# Substitutions in a minibinder against phage protein GP20

The target, phage minor structural protein GP20 from Lactobacillaceae (possibly one domain of it): MNRDFLKELGLTDEQADKVVAKHGEAIQSVNSKLANAESQVESLNSQVKDRDTQIATLSDQAGNSDEMKKQIEDLQSTIKTNDEQAAQNLLQVKQDNAVQNYLKDAGARDIKAILPFIDPDTIKYDDDKNELTGLSEQVDKIKGDHDYLFQADTEQAKPGINITPKGNPDGAPAAKPDAFAQALGLHTQSK

The starting design, a 64-residue minibinder: SSSSRSRSKPELYKRMLKIAIEIHQAKRALQRAAGSDPEEAERAIARIKRLLAEFDRLLAEFNA

Co-folded model of the target and the binder:
């Protein structure tokens, strides 16, 4: 929400200034609460990990019963499973973000409309290299089949496409990509 | 506590282990509440803090 929009609604300069100031204060308050909560969770996770380590190191001093050994093993297994699930969840979030960023950069008009056409099983995200593979080929195919889902490429000069498709694509054999690519501005295959 | 000399190291360790298990239960509750129920998330955080403080009291007794 900005000052010009508020003035279009008929607010005075003073009224618009008050609305913008109240909006900014509310945003800053929410952001501060979120940052504090995130910091608390990070600190608590570290403290919990330290106590888990102390439990493991103190077991020799505690004496042993079979019941106590089993409970320690159950705790350690639970920690391992939770850590593995947290790591997988984080990796999935990073992959989802990378896919969304790629689709946005490719000109997607509505990412949610494109996702059903993507096969997630062929996508791989390398966290170490921050690289996403297996998506670009799929997106190129989706652009060819569903060009209405993407913005026109306004930064590239389109080929001199003044050719009306001969013989209507519905009934014509898809024999020569050159003519169709130029007629529709699509790059069907130029190899 | 006022009765610390009456507690053995195995008894103290058993209590610390129970608290560790309860901390992980509260941590799972926090994970479920995160992003969907801020009040439940804050209650889970408060429980974890209380459990950590109790763990530390028992640890001090264990090492005394």
């Amino acid at each position: 929400m900005n000052r010009d929009f508020l003035k279009e609604l008929g607010l005075t300069d003073e009224q618009a200034d008050k609305v913008v100031a109240k909006h900014g204060e509310a945003i800053q308050s929410v952001n501060s609460k979120l940052a504090n909560a995130e910091s608390q969770v990070e600190s608590l996770n570290s403290q919990v990990k330290d106590r888990d380590t102390q439990i493991a190191t103190l077991s020799d001093q505690a004496g042993n019963s079979d019941e106590m050994k089993k409970q320690i093993e159950d705790l350690q297994s639970t920690i391992k499973t939770n850590d593995e699930q947290a790591a997988q969840n984080l990796l999935q979030v990073k992959q989802d973000n990378a896919v969304q960023n790629y689709l946005k950069d490719a000109g997607a008009r509505d990412i949610k409309a494109i996702l059903p056409f993507i096969d997630p099983d062929t996508i791989k995200y390398d966290d170490d290299k921050n690289e996403l593979t297996g998506l670009s080929e799929q997106v190129d195919k989706i652009k060819g089949d569903h060009d209405y889902l993407f913005q026109a490429d306004t930064e590239q000069a389109k080929p001199g496409i003044n050719i009306t498709p001969k013989g209507n694509p519905d009934g014509a054999p898809a024999a020569k990509p050159d003519a169709f690519a130029q007629a529709l501005g699509l790059h069907t295959q130029s190899k | 506590s006022s009765s610390s000399r009456s507690r053995s190291k195995p008894e103290l360790y058993k209590r610390m282990l129970k608290i560790a298990i309860e901390i992980h239960q509260a941590k799972r509750a926090l994970q479920r509440a995160a992003g969907s129920d801020p009040e439940e998330a804050e209650r889970a955080i408060a429980r974890i803090k209380r459990l950590l403080a109790e763990f530390d009291r028992l640890l001090a007794e264990f090492n005394a």

The site is mostly helical and runs from about V30 to N97 of the target, with a short loop at G63 and N64. It mixes hydrophobic side chains such as L44, V48, I55, I72 and L75 with charged ones such as R51 and D52, and the binder meets it with two helices. Every structure and outcome here comes from computational prediction, with no binding measured experimentally.

Each step makes one or more substitutions in the incumbent, the best design so far, and is compared with it.

## Step 1: L59A

What happens when a leucine in the binder's second helix becomes alanine?

The ranking is essentially unchanged. L59 only grazes target Q54 and L58, and alanine still brushes Q54, so there was probably little packing to lose. The starting design remains the incumbent.

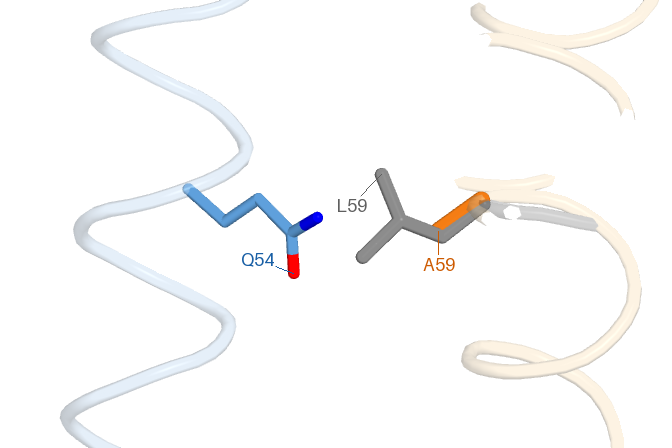
L59A near target Q54, with the old binder laid onto the new pose, the old side chain gray, the new one orange and target residues blue. Here and below, any dashes link polar atoms that lie close in one sampled model; some don't hold up in repeat predictions, and the text doesn't count them.

## Step 2: L17A

How does the same substitution fare in the first helix?

It gives a predicted loss and is dropped. L17 packs against target I55, Q71 and I72, whereas alanine barely reaches I55, I72 and L75. Elsewhere, binder K9 gains contact with target A62, and binder L52 loses target V48. Unlike L59, this leucine fills a largely hydrophobic space, which a methyl group probably leaves underpacked.

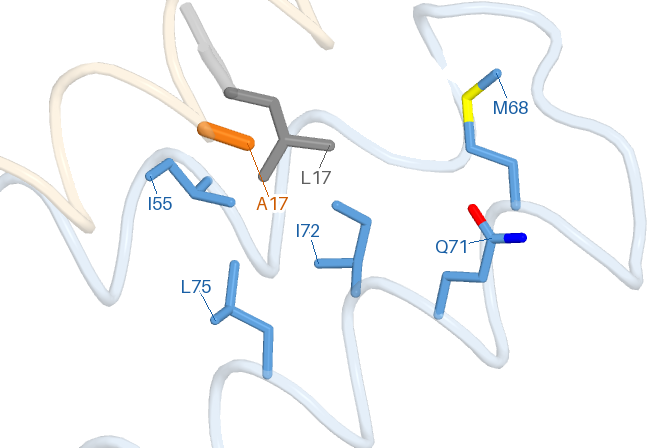
L17A with target I55, M68, Q71, I72 and L75.

## Step 3: D56Y

What does tyrosine do in place of an aspartate in the second helix?

The design ranks far lower and is discarded. D56 forms a salt bridge with target R51, which a neutral tyrosine cannot replace. The lost charge or added bulk may be responsible, but the variant has no reliable pose to inspect.

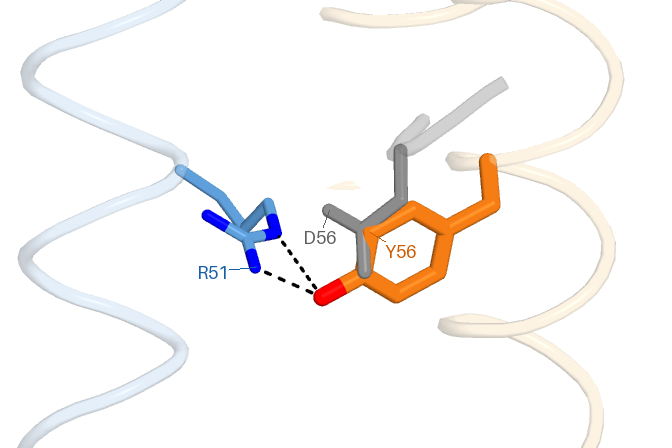
D56Y with target R51.

## Step 4: K49F

What follows when a second-helix lysine becomes phenylalanine?

The design ranks about level, so K49 stays. Lysine hydrogen-bonds to target Q40 and packs against L44. Phenylalanine keeps only the packing, while binder Q31 gains a hydrogen bond to the backbone of target N82. The Q40 bond appears dispensable, or its loss is offset.

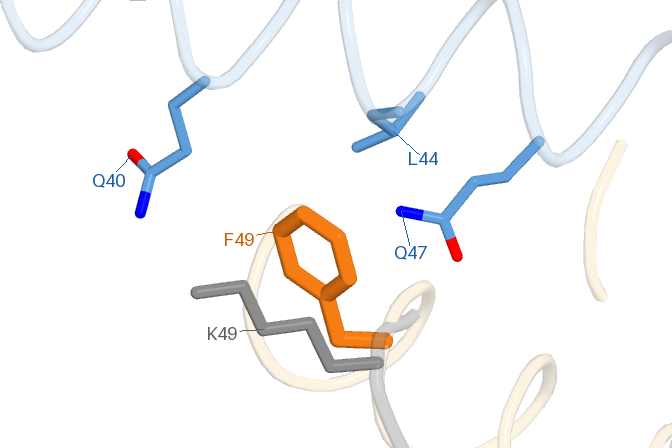
K49F with target Q40, L44 and Q47.

## Step 5: A20G

Does removing a methyl group from the first helix matter?

There is no clear predicted change, and alanine is retained. A20 rests against target L75, while glycine only skims I55 and L75, and binder L17 loses its packing on target I55. Glycine also tends to weaken helices, yet these costs do not register in the ranking.

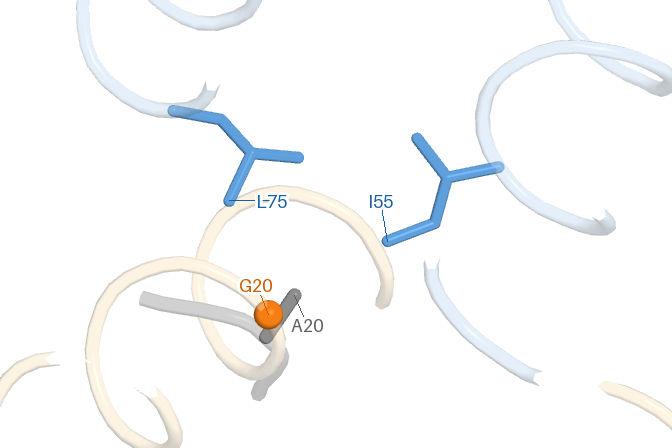
A20G with target I55 and L75.

## Step 6: F55T

How does threonine compare with phenylalanine in the second helix?

The two rank about equally, and the incumbent stands. Binder F55 packs against target R51 and I55, but threonine reaches only R51. Binder M16 now packs on target I55, and binder L59 on target Q54, so neighbors may compensate for the missing ring.

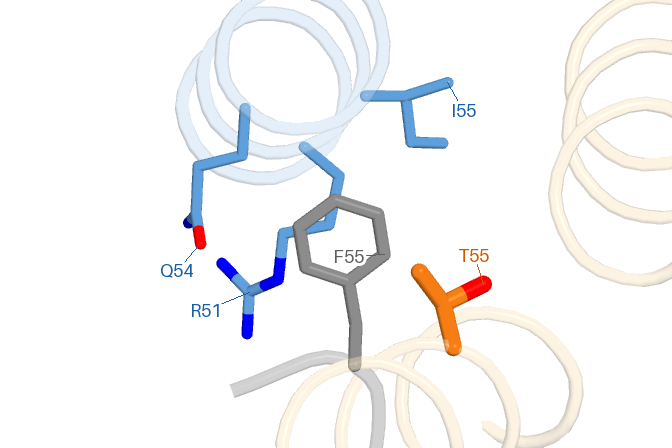
F55T with target R51, Q54 and I55.

## Step 7: R28Q

What comes of exchanging a first-helix arginine for glutamine?

The ranking holds steady, and R28 stays. Arginine has only slight contact with target N82, whereas glutamine packs against it and forms a hydrogen bond. An added polar contact need not be a net benefit, perhaps because both amides already bond well to water.

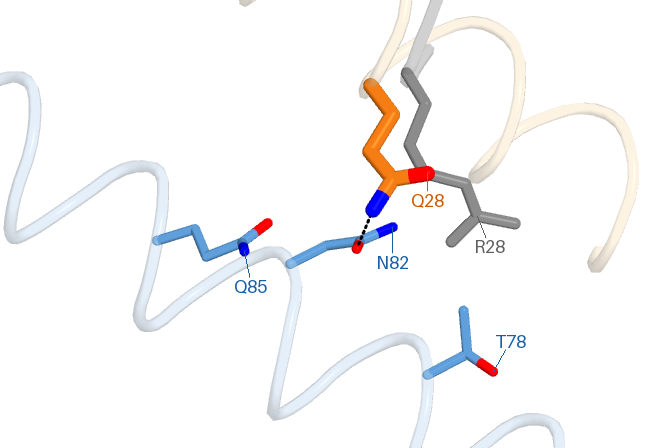
R28Q with target T78, N82 and Q85.

## Step 8: P10A

What if the proline early in the first helix becomes alanine?

The result is roughly a tie, leaving the starting design in place. P10 packs against target A62. Alanine only lightly touches A62 and M68, and binder L17 loses contact with target Q71. The proline ring seems to contribute little in this pose.

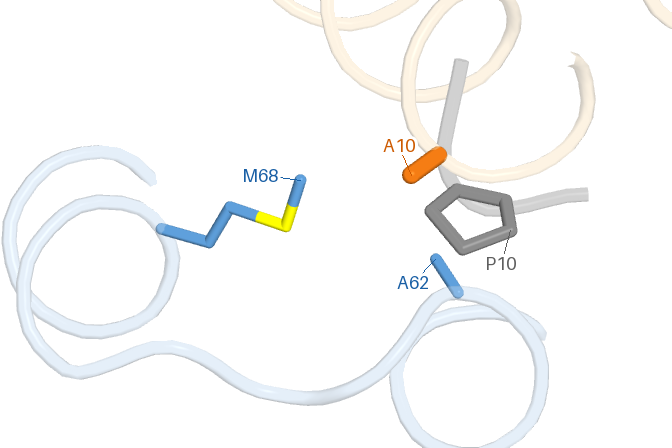
P10A with target A62 and M68.

## Step 9: K14M+L17M+G35Y

How does the design respond to two methionines and a tyrosine along the first helix?

The combination yields a predicted gain and becomes the incumbent. K14 only grazed target E67, while M14 packs against target M68 and I72. M17 trades leucine's contacts with target I55, Q71 and I72 for L75 and Q76. Y35 reaches target L90 and K94, where glycine had no consistent contact.

The pose also shifts. Binder K9 gains target A62, I21 gains target I79, and H24 adds a hydrogen bond to target D83, while Y13 loses target M68. Flexible methionines and a ring at the far end of the helix plausibly extend the hydrophobic interface, but no single substitution can be credited.

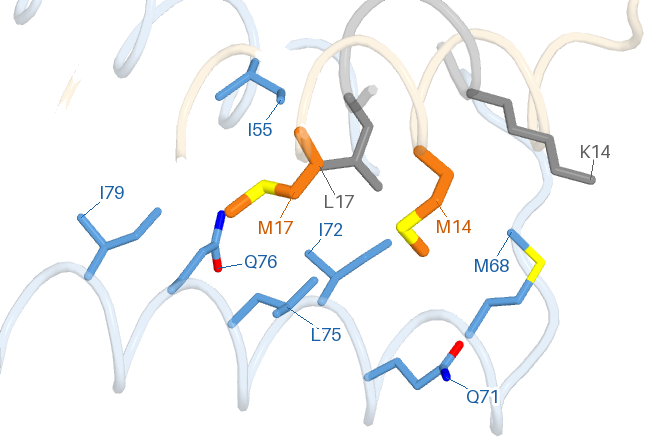
L17M and K14M with target I55, M68, Q71, I72, L75, Q76 and I79.

## Step 10: K9R+P10L+I21L

What is the effect of one new arginine and two new leucines in the first helix?

A large predicted loss follows, and all three are dropped. R9 hydrogen-bonds to target Q61 in place of lysine's packing on A62. L10 touches target A62 and M68, as proline does in the incumbent. L21 keeps target L75 but trades I79 for T78, and binder M17 loses target Q76. Packing around these hydrophobic target residues may suffer, though such modest changes do not explain the size of the drop.

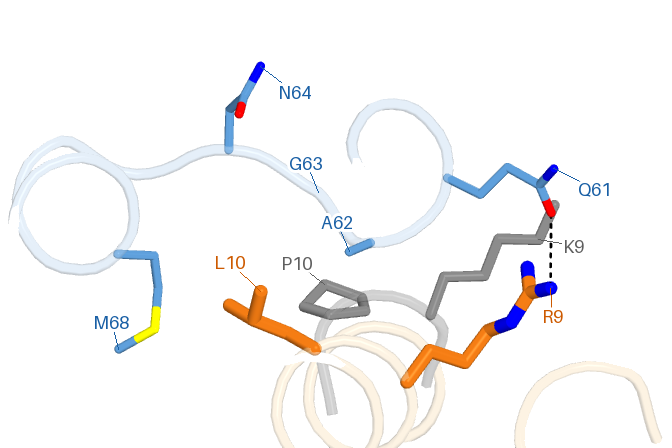
P10L and K9R with target Q61, A62, G63, N64 and M68.

## Step 11: Y13R+I23R+D56E

How do two first-helix arginines fare alongside a longer acid in the second helix?

The variant ranks far lower and is rejected. With no dependable pose, only the old contacts offer clues. Y13 hydrogen-bonds to the backbone of target I55 and packs against I55, L58, S59, A62 and I72, while binder I23 packs on target V48. Arginines would bring charge into these largely nonpolar surroundings, a plausible cost. E56 keeps the charge that pairs with target R51 but changes its reach. The individual effects cannot be separated.

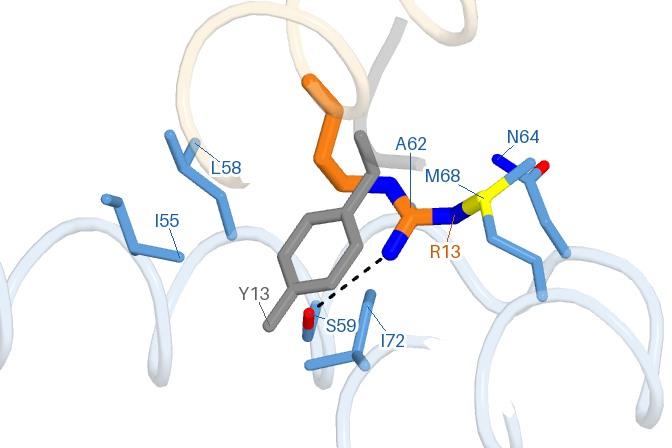
Y13R with target I55, L58, S59, A62, N64, M68 and I72.

## Step 12: R28Y+L52Y+F62W

What do three large aromatic side chains, spread over both helices, do?

They bring a large predicted loss, and the incumbent stays. Since the pose shifted, R28 packs on target N82 and A86 and forms a salt bridge with D83. Y28 keeps those neighbors but replaces the bridge with a hydrogen bond. Y52 retains leucine's packing on target Q47 and R51, and adds packing and backbone hydrogen bonds at L44 and V48. W62 meets target L58, Q61 and A62, just as phenylalanine does.

Elsewhere, binder K9 loses target A62, and binder Y35 loses target K94. The missing charge pair or strain from bulkier rings may outweigh the added contacts.

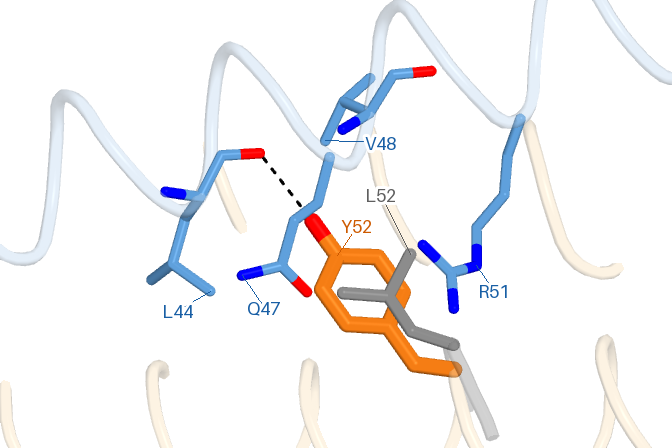
L52Y with target L44, Q47, V48 and R51.

## Step 13: K27M

What happens when methionine replaces lysine partway along the first helix?

The design ranks higher and takes over as the incumbent. K27 hardly touches target N45, whereas M27 packs against L44, N45 and V48. Methionine offers similar reach without a charge, which probably suits this hydrophobic patch. Contacts also appear near the turn between the binder's helices, where A34 meets target A37 and P38 meets target K33 and L34.

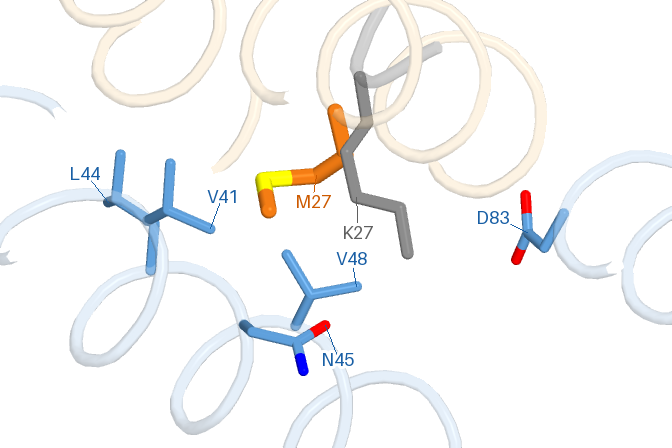
K27M with target V41, L44, N45, V48 and D83.

## Step 14: P10I+M14L+M17F

How does a different set of hydrophobic side chains perform early in the first helix?

The predicted loss is large, so none is kept. I10 contacts target M68 instead of proline's A62, and L14 contacts target Q71 instead of methionine's M68. F17 adds target I72 and I79 to the I55, L75 and Q76 that M17 touches in the incumbent.

Farther along, binder H24 loses its packing on target I79 and its hydrogen bond to D83, and binder R28 loses target N82. The stiffer side chains may nudge the helix out of place, though the effect cannot be assigned to any one of them.

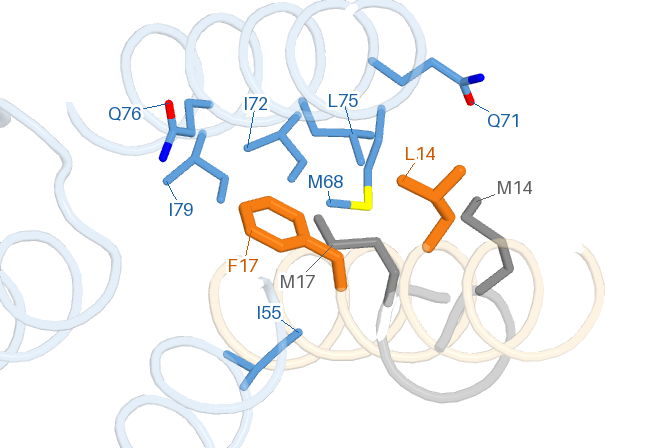
M17F and M14L with target I55, M68, Q71, I72, L75, Q76 and I79.

## Step 15: Q31K

What does lysine do in place of glutamine late in the first helix?

This is a predicted gain, and the substitution is kept. Q31 only brushes target V41 and L90, while K31 packs against V41 and hydrogen-bonds to N45. Lysine's longer chain probably lets it cover the valine while presenting its amino group to the asparagine.

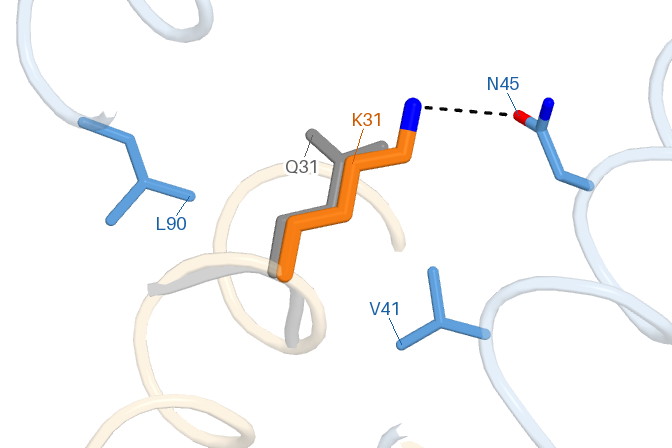
Q31K with target V41, N45 and L90.

## The final design

The best design carries K14M+L17M+K27M+Q31K+G35Y, ranks far higher than the start and has a confidently predicted interface.

Its sequence: SSSSRSRSKPELYMRMMKIAIEIHQAMRALKRAAYSDPEEAERAIARIKRLLAEFDRLLAEFNA

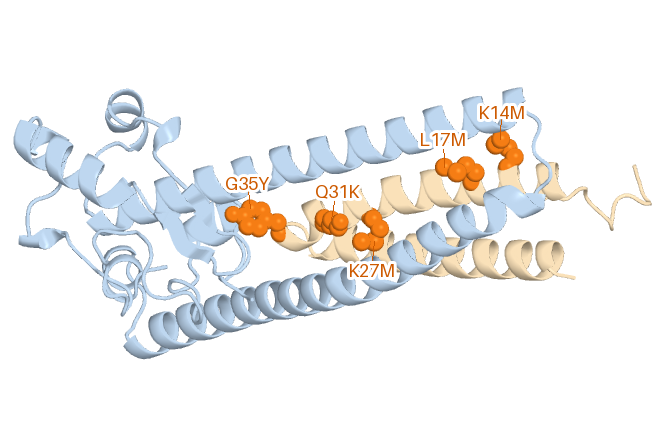
The final complex, with the target pale blue, the binder pale orange and side chains that differ from the start as orange spheres.

## What this target wants from a binder

The predictions favor a long, mostly hydrophobic face on the binder's first helix. Y13 lies against target I55, L58 and I72, M14 against M68 and I72, and M17 and I21 against L75. Position 17 appears to need more than alanine, with leucine or methionine serving. Farther along, methionine at 27 suits target L44 and V48, and lysine at 31 suits target V41 and N45. Y35 extends the face to target L90 through N97, although its benefit, like that of M14 and M17, is seen only in combination.

The favored designs also keep particular polar pairings: binder D56 with target R51, binder H24 with target D52 and D83, and binder R28 with target D83. In the starting pose, binder positions 10, 20, 28, 49, 55 and 59 each tolerate the single substitution tried.

The predictions argue against alanine at 17 and tyrosine at 56. Less certainly, since these come in groups, they disfavor arginines at 13 and 23, larger hydrophobic residues at 10, and added aromatic bulk at 17, 28, 52 and 62. Extra local contacts are a poor guide when established ones are lost elsewhere.